# Design review: a minibinder against ribosome-binding factor A

The target is ribosome-binding factor A from the Terrabacteria group.

Target sequence: MSNIKTERISDALIEQISYIIANEVKNGNIKFVTITDVKVSSDLSYAKVYFTVLDESKINETTKALKEASGFIRHELRDRVDIRQIPELTFVYDESIKHAQKIEDIIDKLHEEGK

Starting binder sequence: QAERVIIAKYRLLKLAYELNAAPPGRRPDVQRRIEAYFDEILRIARNAGGDHEFARELRNTVVVFRFIVGEIERLQQ

In silico complex, binder last:
Amino acid sequence: MSNIKTERISDALIEQISYIIANEVKNGNIKFVTITDVKVSSDLSYAKVYFTVLDESKINETTKALKEASGFIRHELRDRVDIRQIPELTFVYDESIKHAQKIEDIIDKLHEEGK
Amino acid sequence: QAERVIIAKYRLLKLAYELNAAPPGRRPDVQRRIEAYFDEILRIARNAGGDHEFARELRNTVVVFRFIVGEIERLQQ
């Protein structure tokens, strides 16, 4: 029951944060950022915003820039999502993508050996 | 099912990287492959057999990757 409402809020945040980053943030250190998940607390006070970047060498730089932009992004969300409060945002690099790369590397090696 | 979503994200990230690096003559082919993969992901989501969380995560993956693909295309104009 609470999971469905939290899911709808998370889905709206994913979409609107992605839009704001792509179209409204004017920081040159926030380029080619993809929001991969948003996990919001049940009381709406806090959200973890998972992201990845096209260029992995830019992870630390991008994380810092997103932290600096978090207040602006939170402010922009007020007009874009219909929720009783906008959570504080913490941007976290999505480590699961590195795991997927390892899985694909294993699959590729198995195909080469099984031929 | 959670691994399938993560793999979809990774493959879309690789395709986005390929589009960003592609010379102008190759861009339409990469764009068509990205759109075809979006369509495949959405087809899988429709056929998720009542696994609502899996379907939701797949749809969200398409939504968020359309933003980065759009950004790349805009900057290539």
């Amino acid at each position: 029951m609470s999971n469905i409402k939290t899911e709808r809020i998370s889905d709206a945040l994913i979409e609107q944060i992605s839009y704001i980053i792509a179209n409204e943030v004017k920081n040159g250190n926030i380029k080619f950022v993809t929001i991969t998940d948003v996990k919001v607390s049940s009381d709406l006070s806090y959200a973890k915003v998972y992201f990845t970047v096209l260029d992995e060498s830019k992870i630390n730089e991008t994380t810092k820039a997103l932290k600096e932009a978090s207040g602006f992004i939170r402010h922009e969300l007020r007009d874009r999502v219909d929720i009783r409060q906008i959570p504080e945002l913490t941007f976290v690099y999505d480590e699961s993508i590195k795991h997927a790369q390892k899985i694909e590397d294993i699959i590729d090696k198995l195909h080469e050996e099984g031929k | 099912q959670a691994e399938r979503v993560i793999i979809a994200k990774y493959r879309l990230l690789k395709l986005a990287y390929e589009l960003n690096a592609a010379p102008p003559g190759r861009r339409p082919d990469v764009q068509r492959r990205i759109e075809a993969y979006f369509d495949e992901i959405l087809r899988i989501a429709r056929n998720a057999g009542g696994d609502h969380e899996f379907a939701r995560e797949l749809r969200n993956t398409v939504v968020v990757f359309r933003f980065i693909v759009g950004e790349i295309e805009r900057l290539q104009q």

All structures here are modeled, and every statement about binding is a prediction drawn from them rather than a measurement.

## Helix 1 and the center of helix 3

Should I6H be adopted, the target is predicted to be held far more weakly than by the starting design, which serves as the reference until a variant outranks it. Binder Ile6 rests against Ser96 and Ala100 on a target helix. With histidine, the binder cannot be placed reliably, so a poor fit of the rigid ring is only an inference. Ile6 stays.

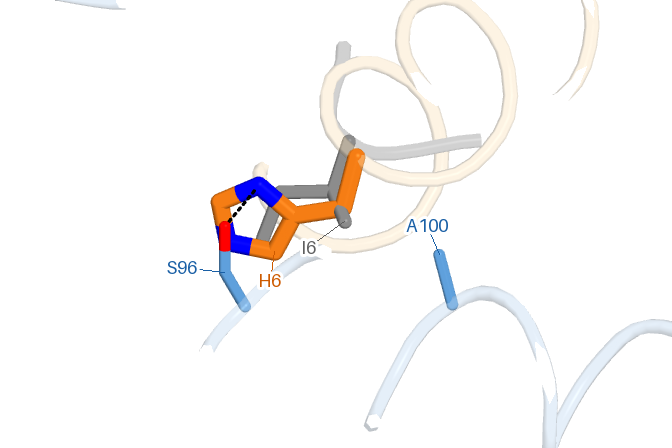
I6H beside target Ser96 and Ala100, with the old side chain in gray, the new one in orange and target residues in blue. Here and below, any dashes link polar atoms that lie close in one sampled model; some don't hold up in repeat predictions, and the text doesn't count them.

If the binder is given Y17R, it is expected to bind far better. Binder Tyr17 simply lies against target Leu54. Arginine keeps that contact, hydrogen bonds to the backbone of target Val53 and Leu54, and forms a salt bridge with Glu56. Elsewhere, binder Ile68 and Ile72 reach target Leu54, and binder His52 hydrogen bonds to target Glu7. The gain could come from the new polar contacts or from better seating once the ring is gone. This variant becomes the reference.

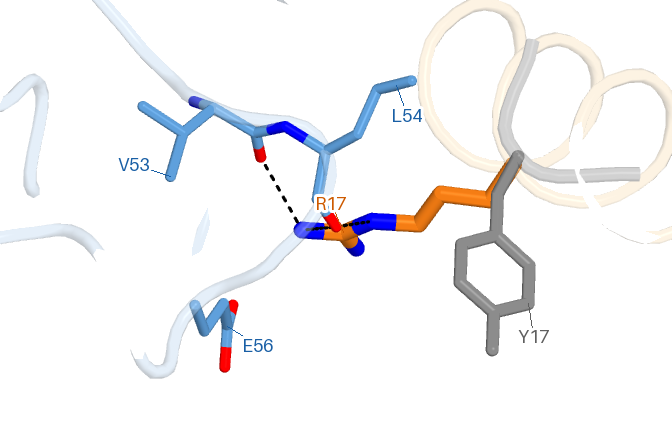
Y17R with target Val53, Leu54 and Glu56.

For V64E, predicted affinity shows a steep decline from the reference. Binder Val64, on helix 3, sits against Thr34 and Ile35 of a target strand. The glutamate variant yields no trustworthy bound arrangement. Plausibly, a longer, charged side chain cannot be accommodated here without crowding or a costly loss of water. The substitution is dropped.

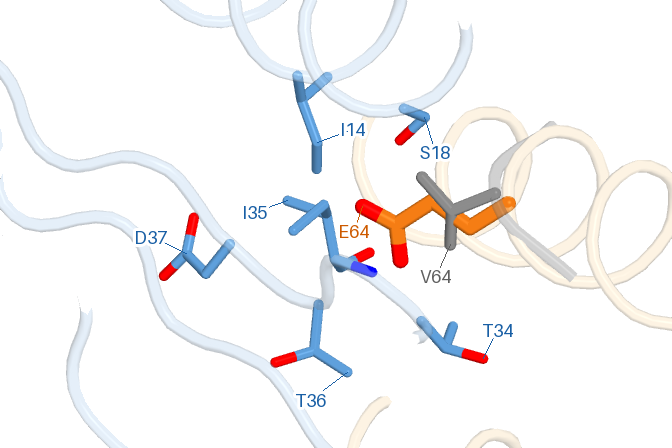
V64E laid onto the reference pose, among target Ile14, Ser18 and Thr34 through Asp37.

The V64A variant, set against the reference, is a stronger predicted binder. Alanine only grazes target Ile14, Thr34 and Ile35, while binder Asn60 gains contact with Ile14. Together with the glutamate result, this suggests a tight spot where a small residue lets the helix settle. Ala64 is carried forward.

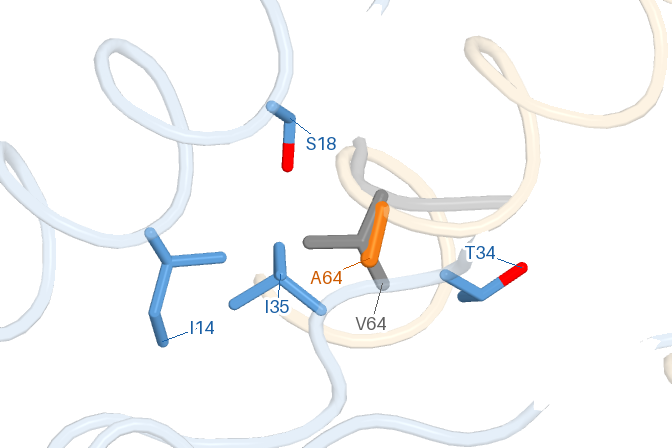
V64A with target Ile14, Ser18, Thr34 and Ile35.

Should R17A be adopted, the target is expected to be held about equally tightly. Alanine gives up the backbone hydrogen bonds and the salt bridge to target Glu56, and scarcely reaches Leu54. Those interactions thus look dispensable, and the earlier gain may owe more to removing tyrosine than to adding arginine. The reference keeps Arg17.

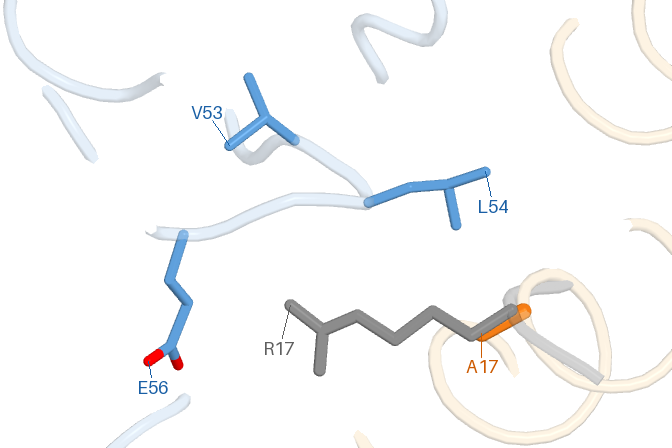
R17A with target Val53, Leu54 and Glu56.

## Helix 3 along the target's first helix and strand

If the binder is given F67L, it is predicted to bind far worse. Binder Phe67 spreads across target Glu15, Ser18 and Tyr19, whereas leucine retains only Ser18. Binder Val63 also loses target Glu15, binder Ile68 loses target Leu54, and binder Glu71 loses its hydrogen bond to the backbone of target Phe32. The broad ring appears to help seat this whole stretch of helix, and it stays.

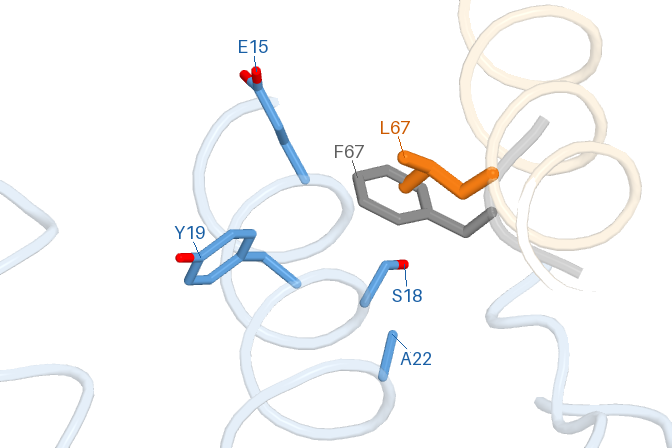
F67L against target Glu15, Ser18, Tyr19 and Ala22.

For R56K, computed affinity falls far below that of the reference. Binder Arg56 lies along target Glu7 and Asp11 and forms a salt bridge with the latter. Lysine preserves both interactions with Asp11 but loses Glu7. Positive charge alone seems insufficient, perhaps because it takes arginine's wide, flat guanidinium group to span both residues. Arg56 is retained.

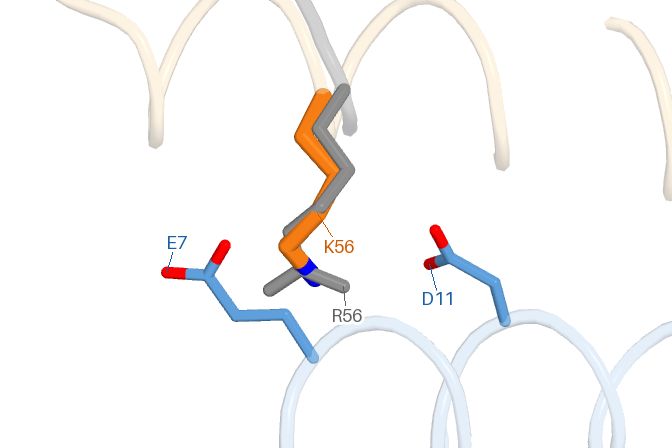
R56K with target Glu7 and Asp11.

Set against the reference, the I68T variant is modeled as a stronger binder. Isoleucine makes nonpolar contact with target Phe32 and Leu54; threonine trades this for a hydrogen bond to target Thr34. Binder Lys14 also gains a salt bridge with target Asp108. A compact side chain with a hydroxyl plausibly suits the polar Thr34 facing it. Thr68 joins the reference.

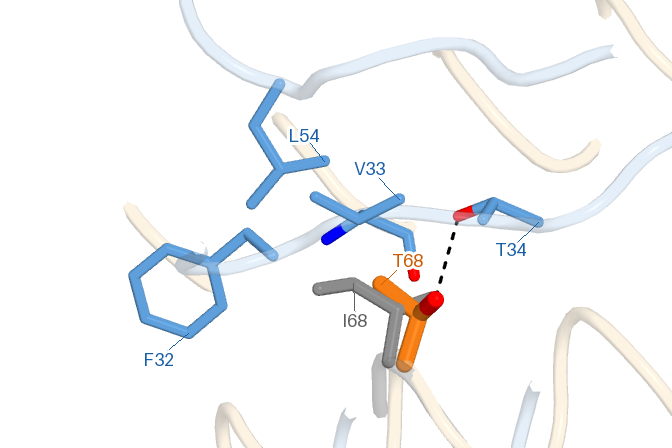
I68T among target Phe32, Val33, Thr34 and Leu54.

Should R56H be adopted, the target is predicted to be held more weakly. Histidine still touches target Glu7, but a hydrogen bond replaces the packing and salt bridge at Asp11. A new salt bridge between binder Lys9 and target Asp94 does not make up the difference. Lysine and histidine each seem to do only part of arginine's job, so Arg56 remains.

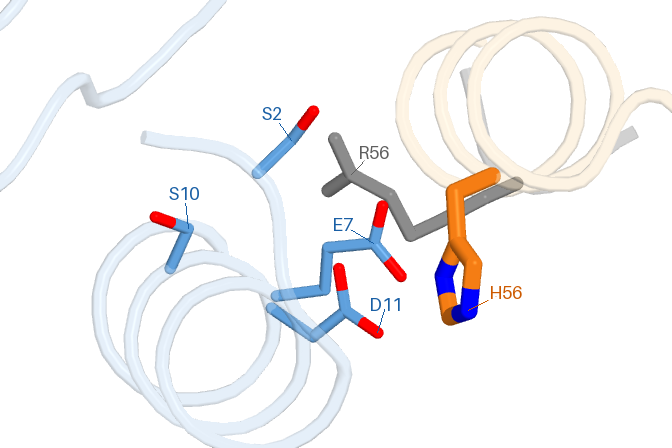
R56H with target Ser2, Glu7, Ser10 and Asp11.

## The helix 1 face

If the binder is given I7L, it is expected to bind much as the reference does. Binder Ile7 only brushes target Ala100 and Glu104, and leucine just skims Glu104. With so little contact, side-chain branching probably matters little. Ile7 stays.

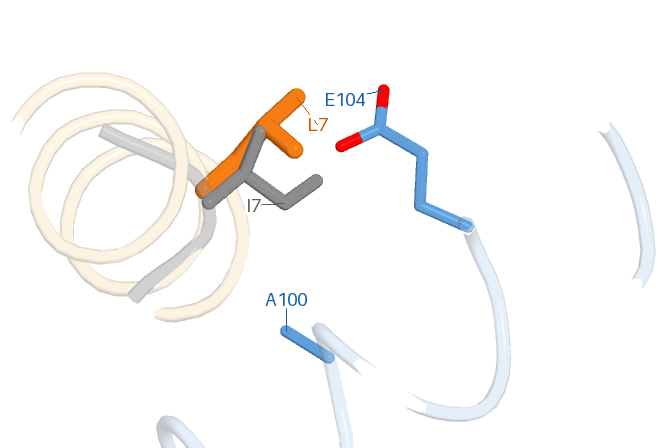
I7L near target Ala100 and Glu104.

For K9T, predicted affinity shows no real departure from the reference. Binder Lys9 lies against target Thr36 and Ile97 and hydrogen bonds to the Thr36 backbone. The shorter threonine keeps only Ile97. The lost bond may be worth little because water can satisfy the same groups. Lys9 is kept.

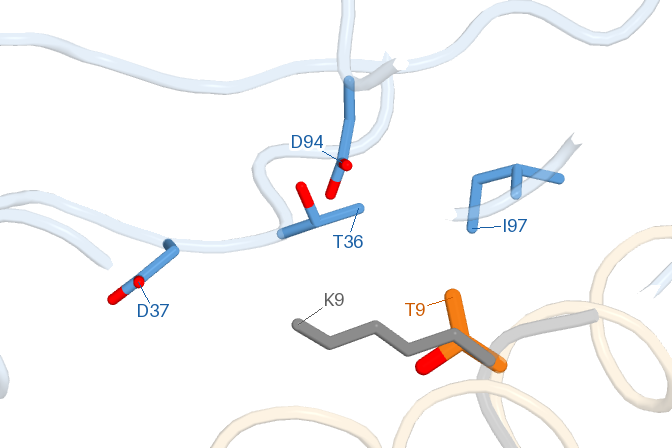
K9T with target Thr36, Asp37, Asp94 and Ile97.

The I6L variant is computed to be roughly equivalent to the reference as a binder. Isoleucine, which by now rests only on target Ser96, is replaced by an isomer that does the same. Binder Arg11 gains packing against target Glu104, binder Lys14 loses its salt bridge to Asp108, and binder Glu57 no longer sits near the like charge of target Asp37. These shifts may be minor or may cancel. Ile6 remains.

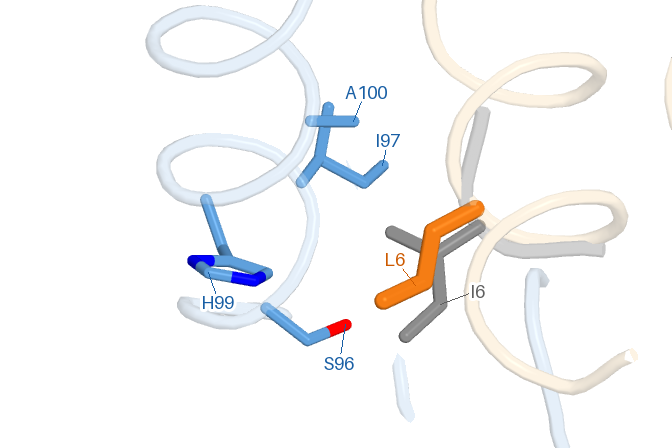
I6L beside target Ser96, Ile97, His99 and Ala100.

Should R17K be adopted, the predicted hold on the target is about the same. Lysine stays against target Leu54 but lacks arginine's backbone hydrogen bonds and its pairing with Glu56. As with alanine, the implication is that these polar contacts add little. The reference is unchanged.

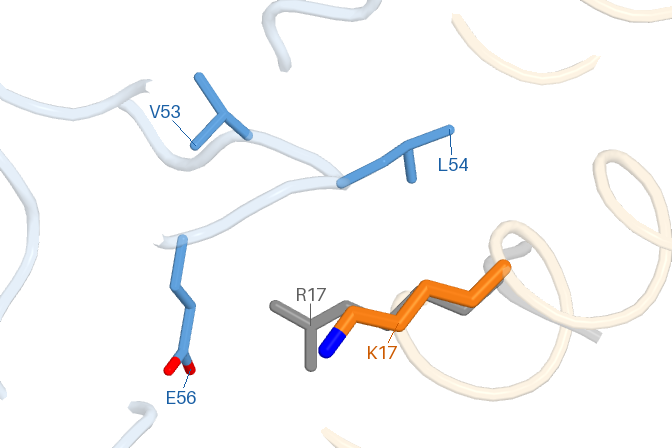
R17K with target Val53, Leu54 and Glu56.

## Around the target's Phe32 to Asp37 segment

If the binder is given N60K, it is expected to bind worse. Binder Asn60 hydrogen bonds to target Asp11 and touches Ile14. Lysine contacts both and forms salt bridges with target Asp11 and Asp37, so the contacts alone do not explain the decline. Fitting a long, charged side chain into the interface may cost more than the ion pairs return. Asn60 stays.

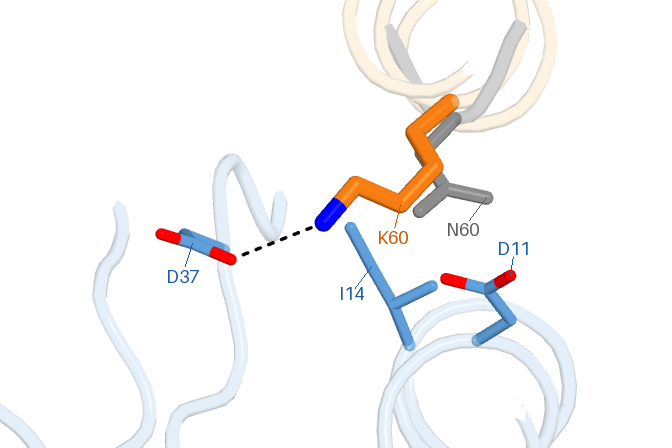
N60K among target Asp11, Ile14 and Asp37.

For K9R, modeled affinity is essentially level with the reference. Arginine preserves the packing and backbone hydrogen bond at target Thr36 but loses Ile97, as does binder Tyr10. Binder Ile6 regains target Ala100, binder Lys14 switches from target Asp108 to Glu104, and binder Arg17 loses its bond to target Val53. Helix 1 appears able to exchange contacts at little cost. Lys9 is retained.

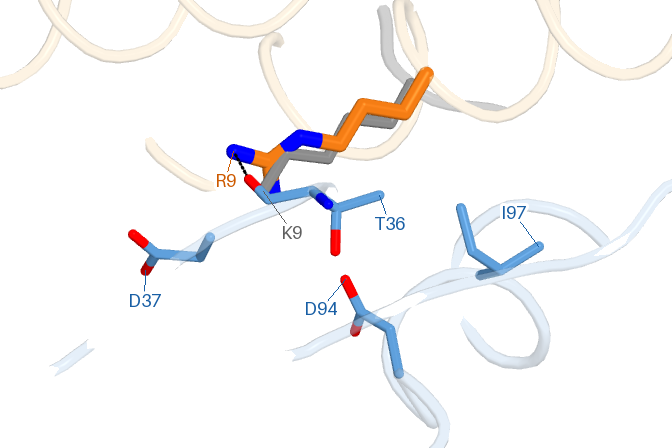
K9R with target Thr36, Asp37, Asp94 and Ile97.

The I72V variant, set against the reference, is predicted to be a comparable binder. Binder Ile72 touches target Phe32 and Leu54, while the shorter valine reaches only Phe32. Binder Thr68 picks up Leu54, which may compensate. Ile72 stays.

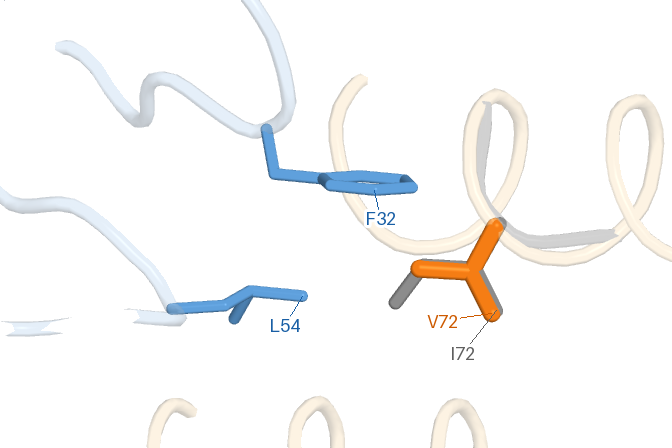
I72V with target Phe32 and Leu54.

## Target Ser96, Glu104 and Thr34

Should I6N be adopted, the target is expected to be held about as tightly. Asparagine keeps the contact with target Ser96 and adds a hydrogen bond to it. Binder Lys9 exchanges its bond to the target Thr36 backbone for a salt bridge with Asp94, and binder Arg17 loses its bond to target Val53. Since a polar residue is tolerated, histidine's difficulty may be one of shape, although it was assessed in a different background. Ile6 is kept.

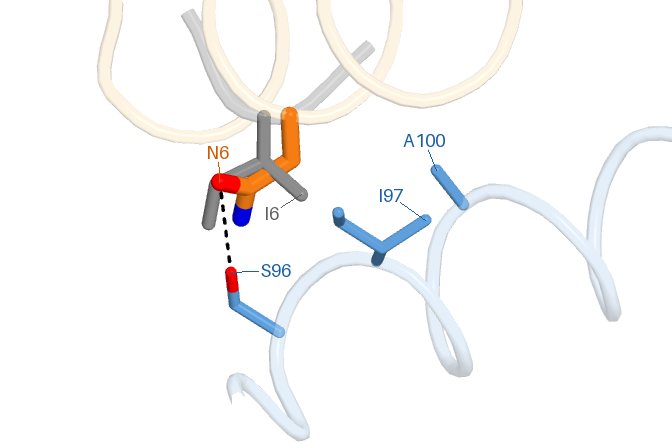
I6N beside target Ser96, Ile97 and Ala100.

If the binder is given I7S, it is predicted to bind about the same. Serine replaces isoleucine's glancing contacts with a hydrogen bond to target Glu104. At the edge of the interface, such a bond probably offers little over one to water. The reference keeps Ile7.

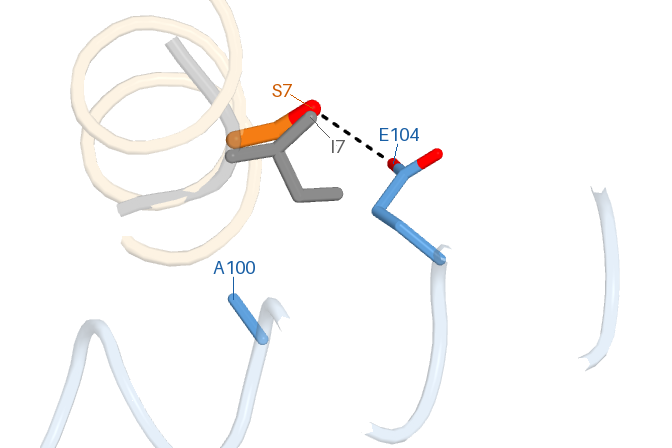
I7S near target Ala100 and Glu104.

For T68N, computed affinity declines from the reference. Both side chains hydrogen bond to target Thr34. Binder Lys14 loses its salt bridge with target Asp108, but I6L loses it too without a net penalty, so the contacts give no clear explanation. Threonine's compact, branched shape may fit better than either an amide or the larger isoleucine. Thr68 remains.

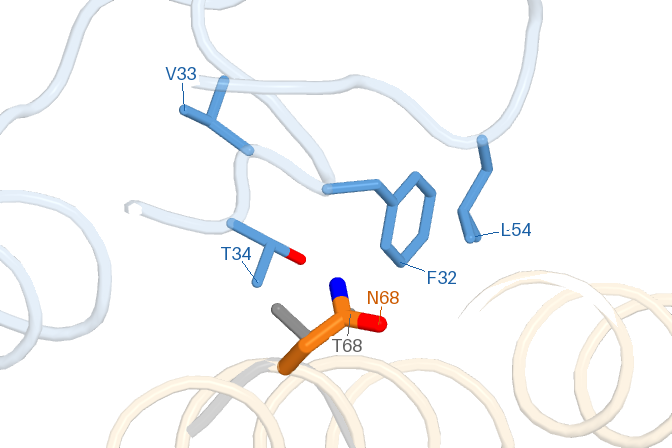
T68N among target Phe32, Val33, Thr34 and Leu54.

## The interface as a whole

The highest-ranked design carries Y17R, V64A and I68T, and is predicted to bind far better than the starting design, with a confidently modeled interface.

Final binder sequence: QAERVIIAKYRLLKLARELNAAPPGRRPDVQRRIEAYFDEILRIARNAGGDHEFARELRNTVVAFRFTVGEIERLQQ

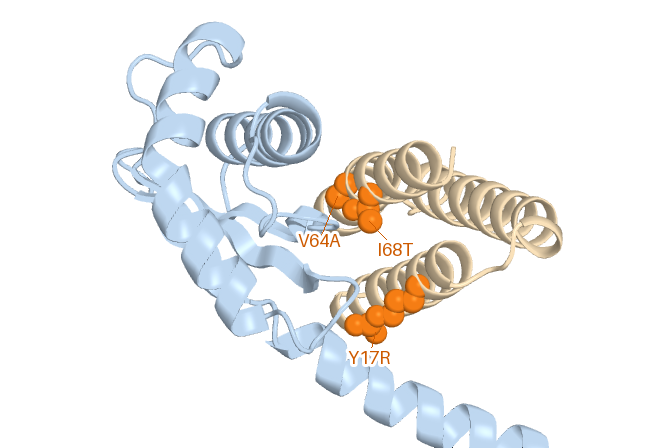
The final complex, with the target in pale blue, the binder in pale orange and the side chains from Y17R, V64A and I68T as orange spheres.

The predictions place the strictest demands on binder helix 3. They favor arginine at 56, spanning target Glu7 and Asp11, and phenylalanine at 67, covering target Glu15, Ser18 and Tyr19. Near these anchors they favor compact, neutral side chains: asparagine at 60, alanine at 64, and threonine at 68 to pair with target Thr34. Either isoleucine or valine serves at 72, against target Phe32.

Binder helix 1 is more permissive in the models. Position 17 accepts arginine, lysine or alanine, position 6 accepts isoleucine, leucine or asparagine, and positions 7 and 9 tolerate every replacement examined. Binder Tyr10 and Leu13 also pack against the target, but their preferences are untested.

The predictions argue against histidine at binder position 6, tyrosine at 17, lysine at 60, glutamate at 64 and asparagine at 68. They also discourage seemingly conservative changes to the anchors, such as R56K and F67L. Overall, they favor a side chain that fits its site over one that merely adds a hydrogen bond or salt bridge.